# Reading a minibinder interface on a DUF488 protein

The target is a bacterial DUF488 domain-containing protein.

Target sequence: MSREARIRVARIYDDVEPDDGQRVLVDRIWPRGIRKDDPRVGIWCKGVAPSTELRQWYHHQPERFDEFAARYEAELSGSAALAELHTLAQGGVVTLVTATREVAGSHVAVLANLLKAR

Starting minibinder: PEFLKEIPQDLYKKFLKVYKKLEVFFDNGIESKADKKEYDKLEYQLFELFAEFLGGPGGKEFVDEMLVEMGDEMREAFEKFLKENKIDPQ

Co-folded model of the target and the binder:
């Protein structure tokens, strides 16, 4: 019972929107300049972030995005953190939050597609 | 990676001491004004070490790999640090 409107994406530095539902920060490293009590954070689910090795290999090289997505999906196989995200998405709107500027070429785009397909 | 064999090992040990303290904030966030002040001090020390790495063998690759992990906002802050201190990153 998945709808495209159930999964939203935002940058941590943008304002919270009324329709965001449950906000989930999906970066491995805490975003620079954000306090722990900042309302923009929501839940911090750092366990879904791609490995350091994979991030360094990808290094924002857009021509590698398809391989990055495939390797990232393989890393997420059997992930308890991903299962938690699926559970949240079944309960309502989820907004995936990141400090990354280039969202379309990031792990957030992969996560959004995975969650929408369920 | 091969650049890790090239970087000055004494400098790397200094980096590890600073980085280890910063990891507390990277892994747990920043809660208090005192934490913010400590984070800012450590970050500045990290940037001084990064600048020193840039002058030696393997340093550009090392600093770039670390900034990929730390994210876009950290990279921009380091670039601003370099500009304000008149350090050429090339």
């Amino acid at each position: 019972m998945s709808r495209e409107a159930r999964i939203r994406v935002a940058r941590i530095y943008d304002d919270v929107e009324p329709d965001d539902g449950q906000r989930v920060l999906v970066d491995r490293i805490w975003p620079r300049g954000i306090r722990k009590d900042d309302p923009r954070v929501g839940i911090w689910c750092k366990g879904v972030a791609p490995s350091t090795e994979l991030r360094q290999w990808y290094h924002h090289q857009p021509e590698r995005f398809d391989e990055f997505a495939a390797r990232y999906e393989a890393e997420l196989s059997g992930s308890a953190a991903l299962a938690e995200l699926h559970t949240l998405a079944q309960g309502g709107v989820v907004t995936l939050v990141t400090a990354t500027r280039e969202v379309a070429g990031s792990h957030v785009a992969v996560l959004a597609n995975l969650l929408k397909a369920r | 990676p091969e650049f890790l064999k090239e970087i000055p090992q004494d400098l790397y040990k200094k980096f590890l001491k600073v980085y280890k303290k910063l990891e507390v904030f990277f892994d747990n966030g920043i809660e208090s004004k005192a934490d913010k002040k400590e984070y800012d001090k450590l970050e500045y020390q990290l940037f001084e070490l990064f600048a020193e790495f840039l002058g030696g063998p393997g340093g550009k690759e090392f600093v770039d790999e670390m900034l990929v992990e730390m994210g876009d906002e950290m990279r921009e802050a380091f670039e601003k640090f370099l500009k304000e201190n008149k350090i050429d990153p090339q």

All structures and binding effects here are computed estimates, untested by experiment.

## Helices 3 and 4

Problem 1. The starting design is the first baseline. Its E43, in helix 3, forms a salt bridge with target R32. Its V68, in helix 4, rests against target R55, Q56 and H59, with a backbone hydrogen bond to R55. Briefly, what do E43W and V68M do to predicted binding?

Solution. They impair it greatly, and the baseline stays. The variant cannot be placed reliably on the target. Losing the charge pair or crowding the interface could be responsible, but the mutations cannot be judged separately.

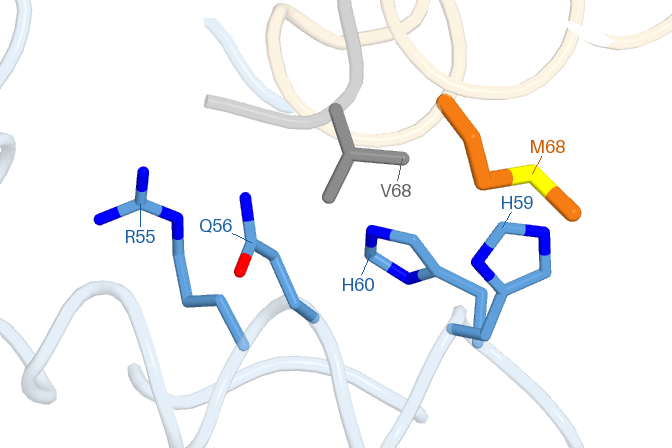
V68M beside target R55, Q56, H59 and H60, with the old side chain gray, the new one orange and target residues blue. Throughout, dashed lines are the polar contacts of just the one model drawn; the discussion ignores those that don't recur across predictions.

Problem 2. Binder M70, in helix 4, only grazes target I29. Is predicted binding better after M70Y, or not?

Solution. Not better; about the same, so M70 stays. The tyrosine sits against I29, and binder I30 gains packing, but binder E69 trades its salt bridge to target R28 for a hydrogen bond to Q56, and packing on Q56 recedes. Gains and losses may cancel.

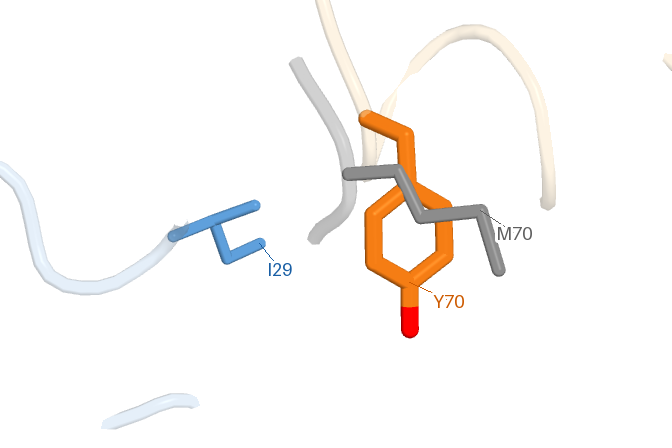
M70Y beside target I29.

## Helix 5 and the arginines it faces

Problem 3. Binder E76, in helix 5, lies against target R101 and forms a salt bridge with it. What verdict describes the predicted effect of E76K on binding?

Solution. Decline, and a large one, so the mutation is dropped. The lysine hardly reaches R101, and binder E65 loses its packing against target Q56. A positive side chain is probably repelled by the arginine.

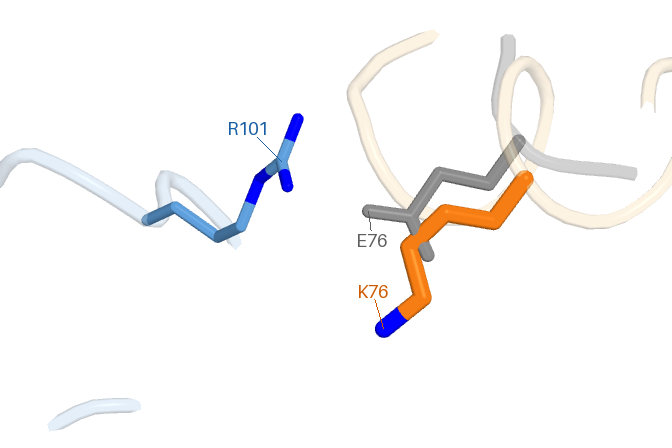
E76K beside target R101.

Problem 4. Binder K33, in helix 3, brushes target R35. Binder E73, in helix 5, forms salt bridges with target R11 and R101 while resting against Y13 and R32. With K33W and E73V, would you expect a stronger or weaker binder?

Solution. Much weaker, by prediction, and neither is kept. The tryptophan still only brushes R35, while the valine preserves the packing but loses the salt bridges. That loss is the likelier cause, though this round does not isolate it.

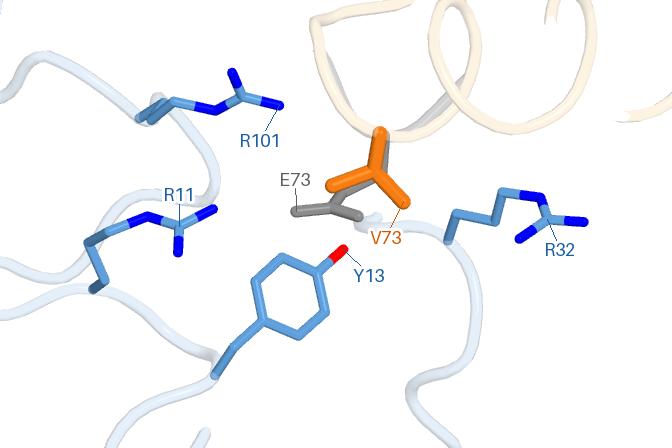
E73V among target R11, Y13, R32 and R101.

Problem 5. Binder E65, in helix 4, meets target Q56 through packing and a backbone hydrogen bond, and binder E73 pairs with target R11 and R101. Gain, loss or no change from E65F with E73K?

Solution. A large predicted loss, leaving the baseline in place. No dependable bound structure emerges. Placing a lysine between arginines plausibly turns attraction into repulsion, although E65F may contribute.

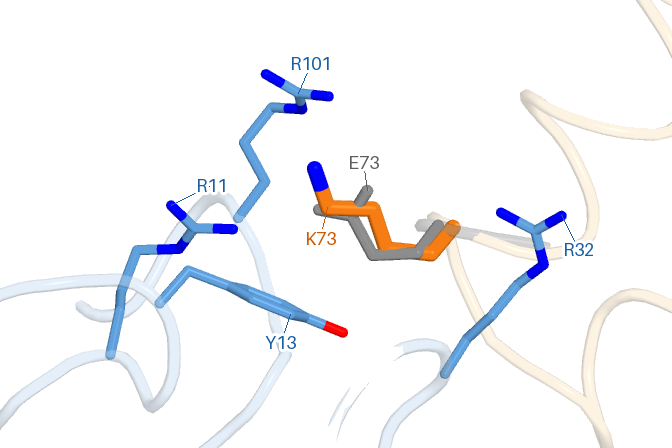
E73K among target R11, Y13, R32 and R101.

Problem 6. Binder Y39, in helix 3, lightly touches target R32. Binder D72, in helix 5, lies against target R101 and hydrogen-bonds to its backbone. In brief, how do Y39N and D72K affect modelled binding?

Solution. They impair it severely and are discarded. The binder's position becomes uncertain. Lysine cannot accept a hydrogen bond as aspartate can, and it brings positive charge toward R101, but removing the tyrosine ring might also matter.

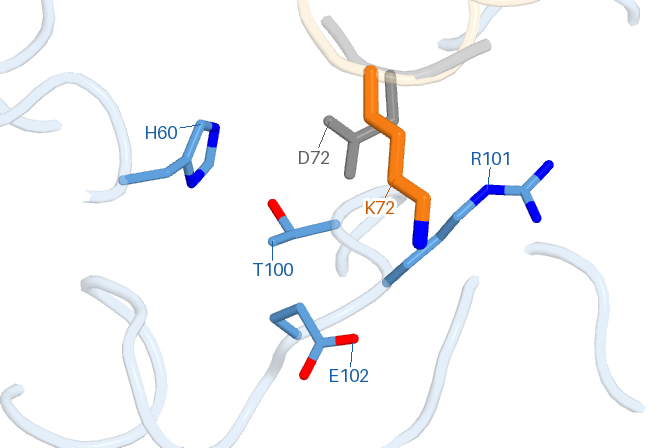
D72K, with the variant laid onto the baseline's pose, near target H60, T100, R101 and E102.

Problem 7. Binder E76 still has its packing and salt bridge with target R101. Is binding expected to be better after E76V, or not?

Solution. Better, yes, in the prediction, and E76V joins the baseline. The valine has little contact with R101, and binder M74 eases off target R32, so the contacts do not explain the gain. Taken with E76K, this suggests that the salt bridge is dispensable and that lysine's positive charge is the liability.

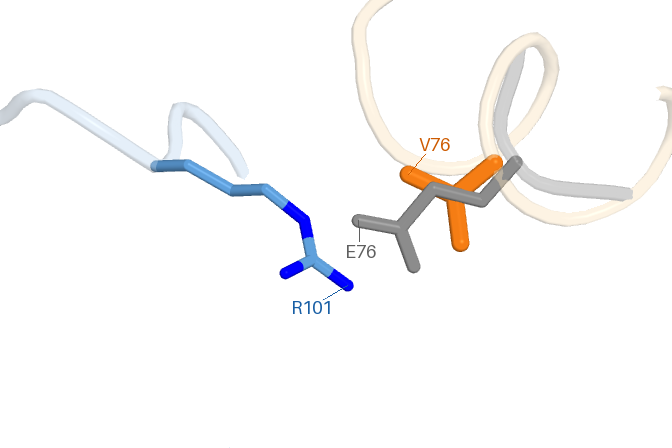
E76V beside target R101.

## Across helices 4 and 5

Problem 8. Binder G29, in a loop, skims target W30, K36 and W44. Binder E69, in helix 4, forms salt bridges with target R28 and R55, contacts I29 and T52, and hydrogen-bonds to T52. What is the predicted consequence of G29E with E69I?

Solution. Decline. It is steep, with no trustworthy binding geometry, and both are dropped. Isoleucine cannot reproduce glutamate's polar interactions, and replacing glycine may strain the loop; either could account for the result.

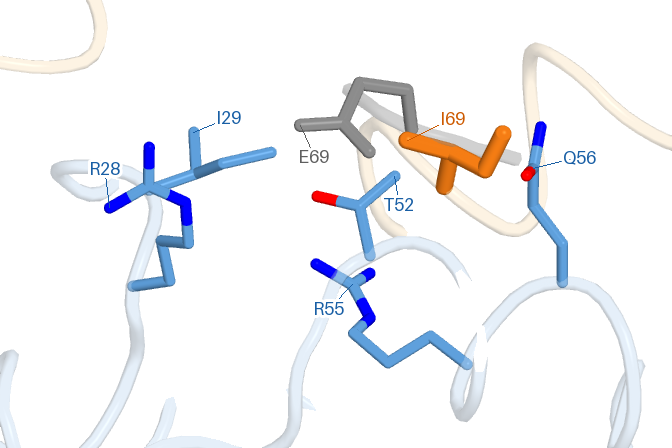
E69I among target R28, I29, T52, R55 and Q56.

Problem 9. Binder P8, in a loop, has no lasting target contact, and binder M74, in helix 5, now only grazes target R32. Do P8D and M74E bring a gain, a loss or no change?

Solution. A large computed loss, so the baseline holds. No reliable complex is available to explain it. Losing proline might loosen the fold, or the added acid might sit poorly beside binder D72 and E73. A nearby arginine does not guarantee that an acid helps.

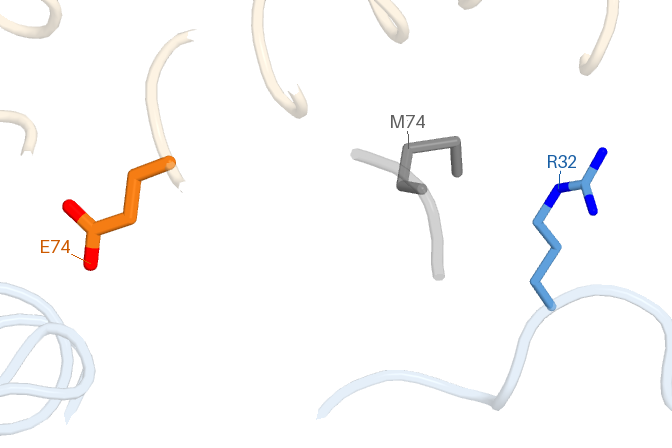
M74E, with the variant laid onto the baseline's pose, near target R32.

Problem 10. Binder E73 bridges target R11 and R101 and leans on Y13 and R32. If E73V alone is made, would you call the result a stronger or weaker binder?

Solution. Far weaker in the model, so E73 stays. Valine again holds the packing and gives up the salt bridges, and new contacts from binder E65 and M74 do not compensate. With the mutation now isolated, the negative charge appears to be what this position needs.

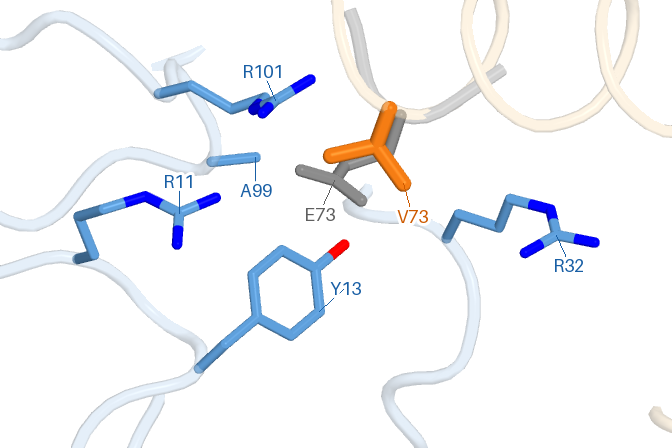
E73V among target R11, Y13, R32, A99 and R101.

Problem 11. In the current baseline, E65 of helix 4 makes only glancing contact with target Q56. Is modelled binding better after E65Y, or not?

Solution. Better, yes, and E65Y is carried forward with E76V. The tyrosine settles against Q56, with a backbone hydrogen bond to it. Binder E69 also gains a hydrogen bond to Q56 while losing its packing against target I29. The broad ring probably offers the glutamine a better surface to lie on.

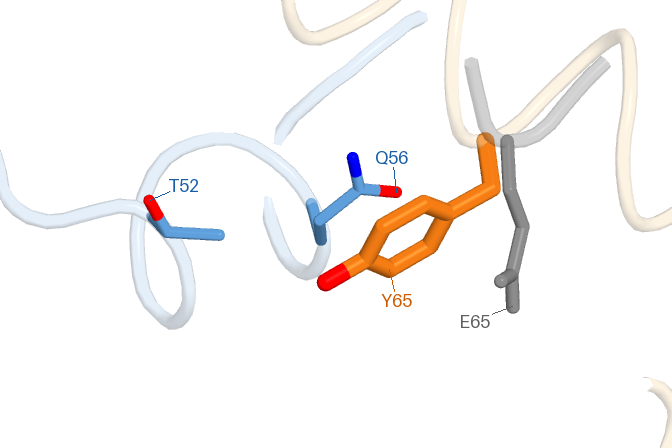
E65Y near target T52 and Q56.

## Around target R32 and R35

Problem 12. Binder K20, in helix 2, has no persistent target contact, while binder K33 brushes target R35. Describe the predicted binding consequence of K20A with K33D.

Solution. None, or nearly so, and neither is adopted. The aspartate does form a salt bridge with R35. Such a pair may barely repay the cost of displacing water, or K20A may offset a benefit.

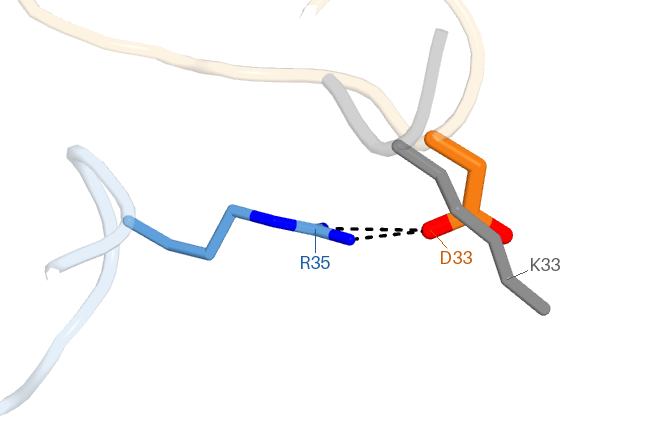
K33D beside target R35.

Problem 13. Binder M74 sits in helix 5, just within reach of target R32. Would M74N make a stronger or weaker binder?

Solution. Neither; predicted binding is comparable, and the baseline is unchanged. Asparagine touches R32 as lightly as methionine does, which suggests that the long hydrophobic side chain adds little here.

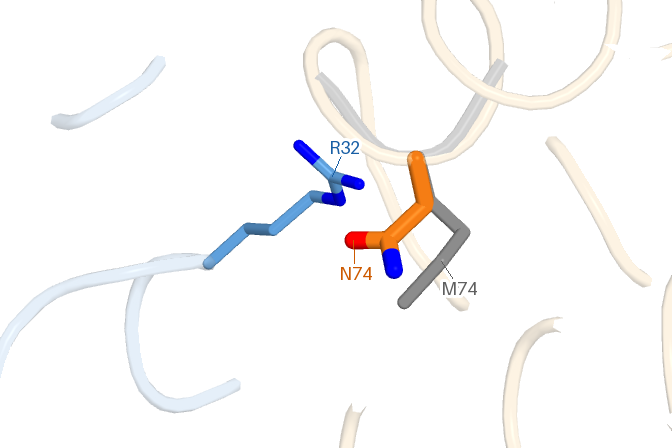
M74N beside target R32.

Problem 14. Binder L46, in helix 3, has no regular contact with the target, and binder M74 still grazes target R32. Gain, loss or no change from L46V together with M74N?

Solution. A predicted gain, and both enter the baseline. V46 still makes no sustained target contact, but N74 now rests against R32, while binder E69 loses its packing against target T52. Since M74N alone changes little, L46V seems to matter, by itself or in combination. The smaller side chain may let the helices settle differently.

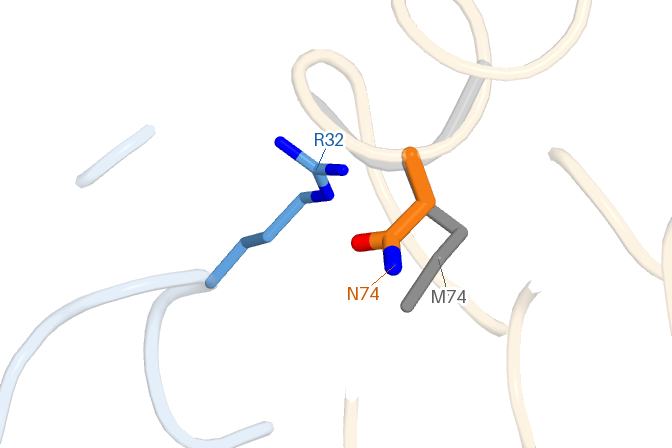
M74N, made together with L46V, beside target R32.

## The helix 4–5 junction and the loop after helix 2

Problem 15. Binder E69 now has a salt bridge with target R28 and a hydrogen bond to Q56. Binder D72 lies against target R101 and hydrogen-bonds to its backbone. Briefly, what do E69D and D72N do to expected binding?

Solution. They impair it and are not kept. The shorter D69 switches to target R55, N72 keeps its packing but loses the hydrogen bond, and binder Y65 loses its backbone hydrogen bond to Q56. Reach at position 69 and charge at 72 may both count, though this round cannot separate them.

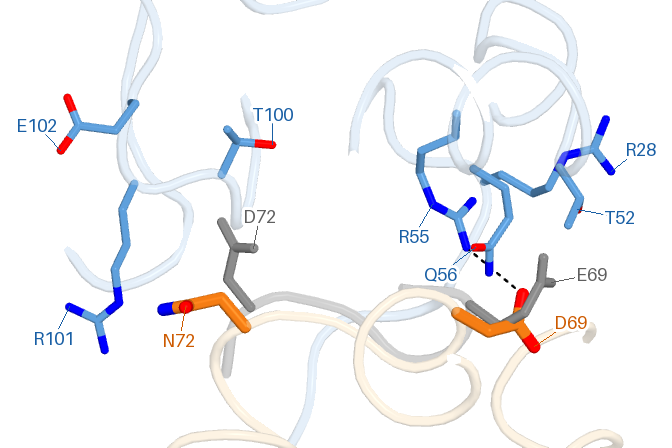
E69D and D72N near target R28, T52, R55, Q56 and R101.

Problem 16. Binder E31, in the loop, has a backbone hydrogen bond to target R35, plus packing and a salt bridge with target K36. The binder's own K36, in helix 3, rests on target G33. Is predicted binding better after the binder mutations E31D and K36S, or not?

Solution. Not better; essentially unchanged, so the baseline stands. D31 retains only the salt bridge, and S36 leaves G33 and just brushes R35. The lost contacts seem to contribute little.

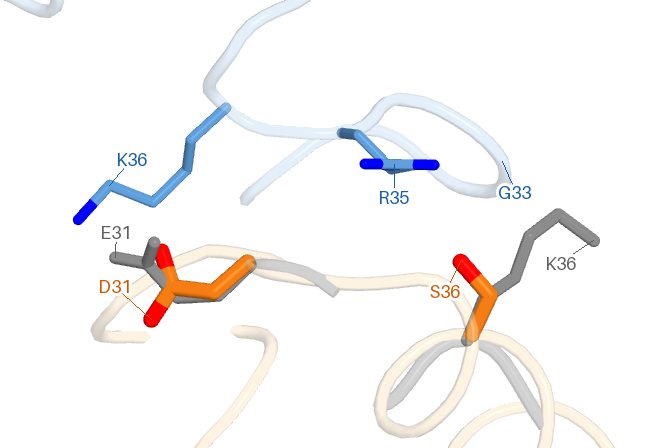
Binder E31D and K36S near target G33, R35 and K36.

Problem 17. Binder I30, in the same loop, nestles against target W30 and R35, and its backbone hydrogen-bonds to that of target K36. Which verdict sums up predicted binding after I30F?

Solution. Decline, so I30 stays. Phenylalanine keeps the backbone bond and the R35 contact but exchanges W30 for target G33 and I34, while binder N74 loses its packing against target R32. The larger ring probably fits less well beside W30.

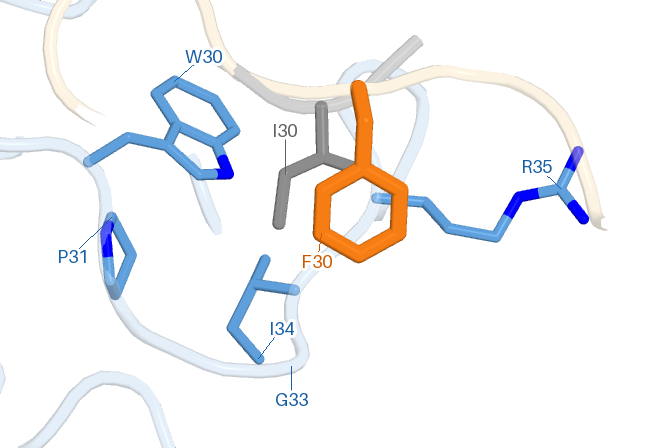
I30F among target W30, P31, G33, I34 and R35.

## The whole interface

The best design carries L46V, E65Y, M74N and E76V. It is predicted to bind far better than the start, with a confidently modelled interface.

Final minibinder: PEFLKEIPQDLYKKFLKVYKKLEVFFDNGIESKADKKEYDKLEYQVFELFAEFLGGPGGKEFVDYMLVEMGDENRVAFEKFLKENKIDPQ

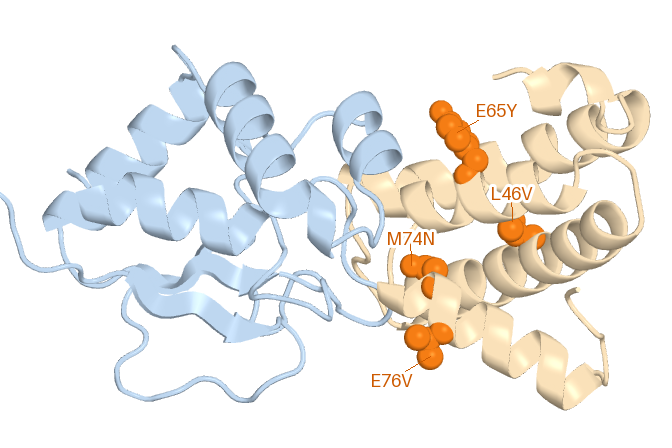
The final complex, with the target pale blue, the binder pale orange and side chains that differ from the start as orange spheres.

On this arginine-rich surface, the predictions favor well-placed acids. The clearest case is binder E73, between target R11 and R101. Binder E69 facing target R28, D72 at the backbone of target R101, and E43 facing target R32 also look worth keeping, though their evidence comes from paired mutations.

Around these charges, the predictions favor tyrosine at binder position 65 against target Q56, and isoleucine at 30 against target W30 and R35, in a stretch where binder F26 and I30 hydrogen-bond to the target's backbone. They also favor an uncharged valine at 76, and valine at 46 combined with asparagine at 74.

They disfavor removing the charge at binder position 73, a bulky ring at 30, and lysine near target R101, clearly at 76 and probably at 72 and 73. An added contact, such as a ring at 70 or a salt bridge from 33, need not improve predicted binding.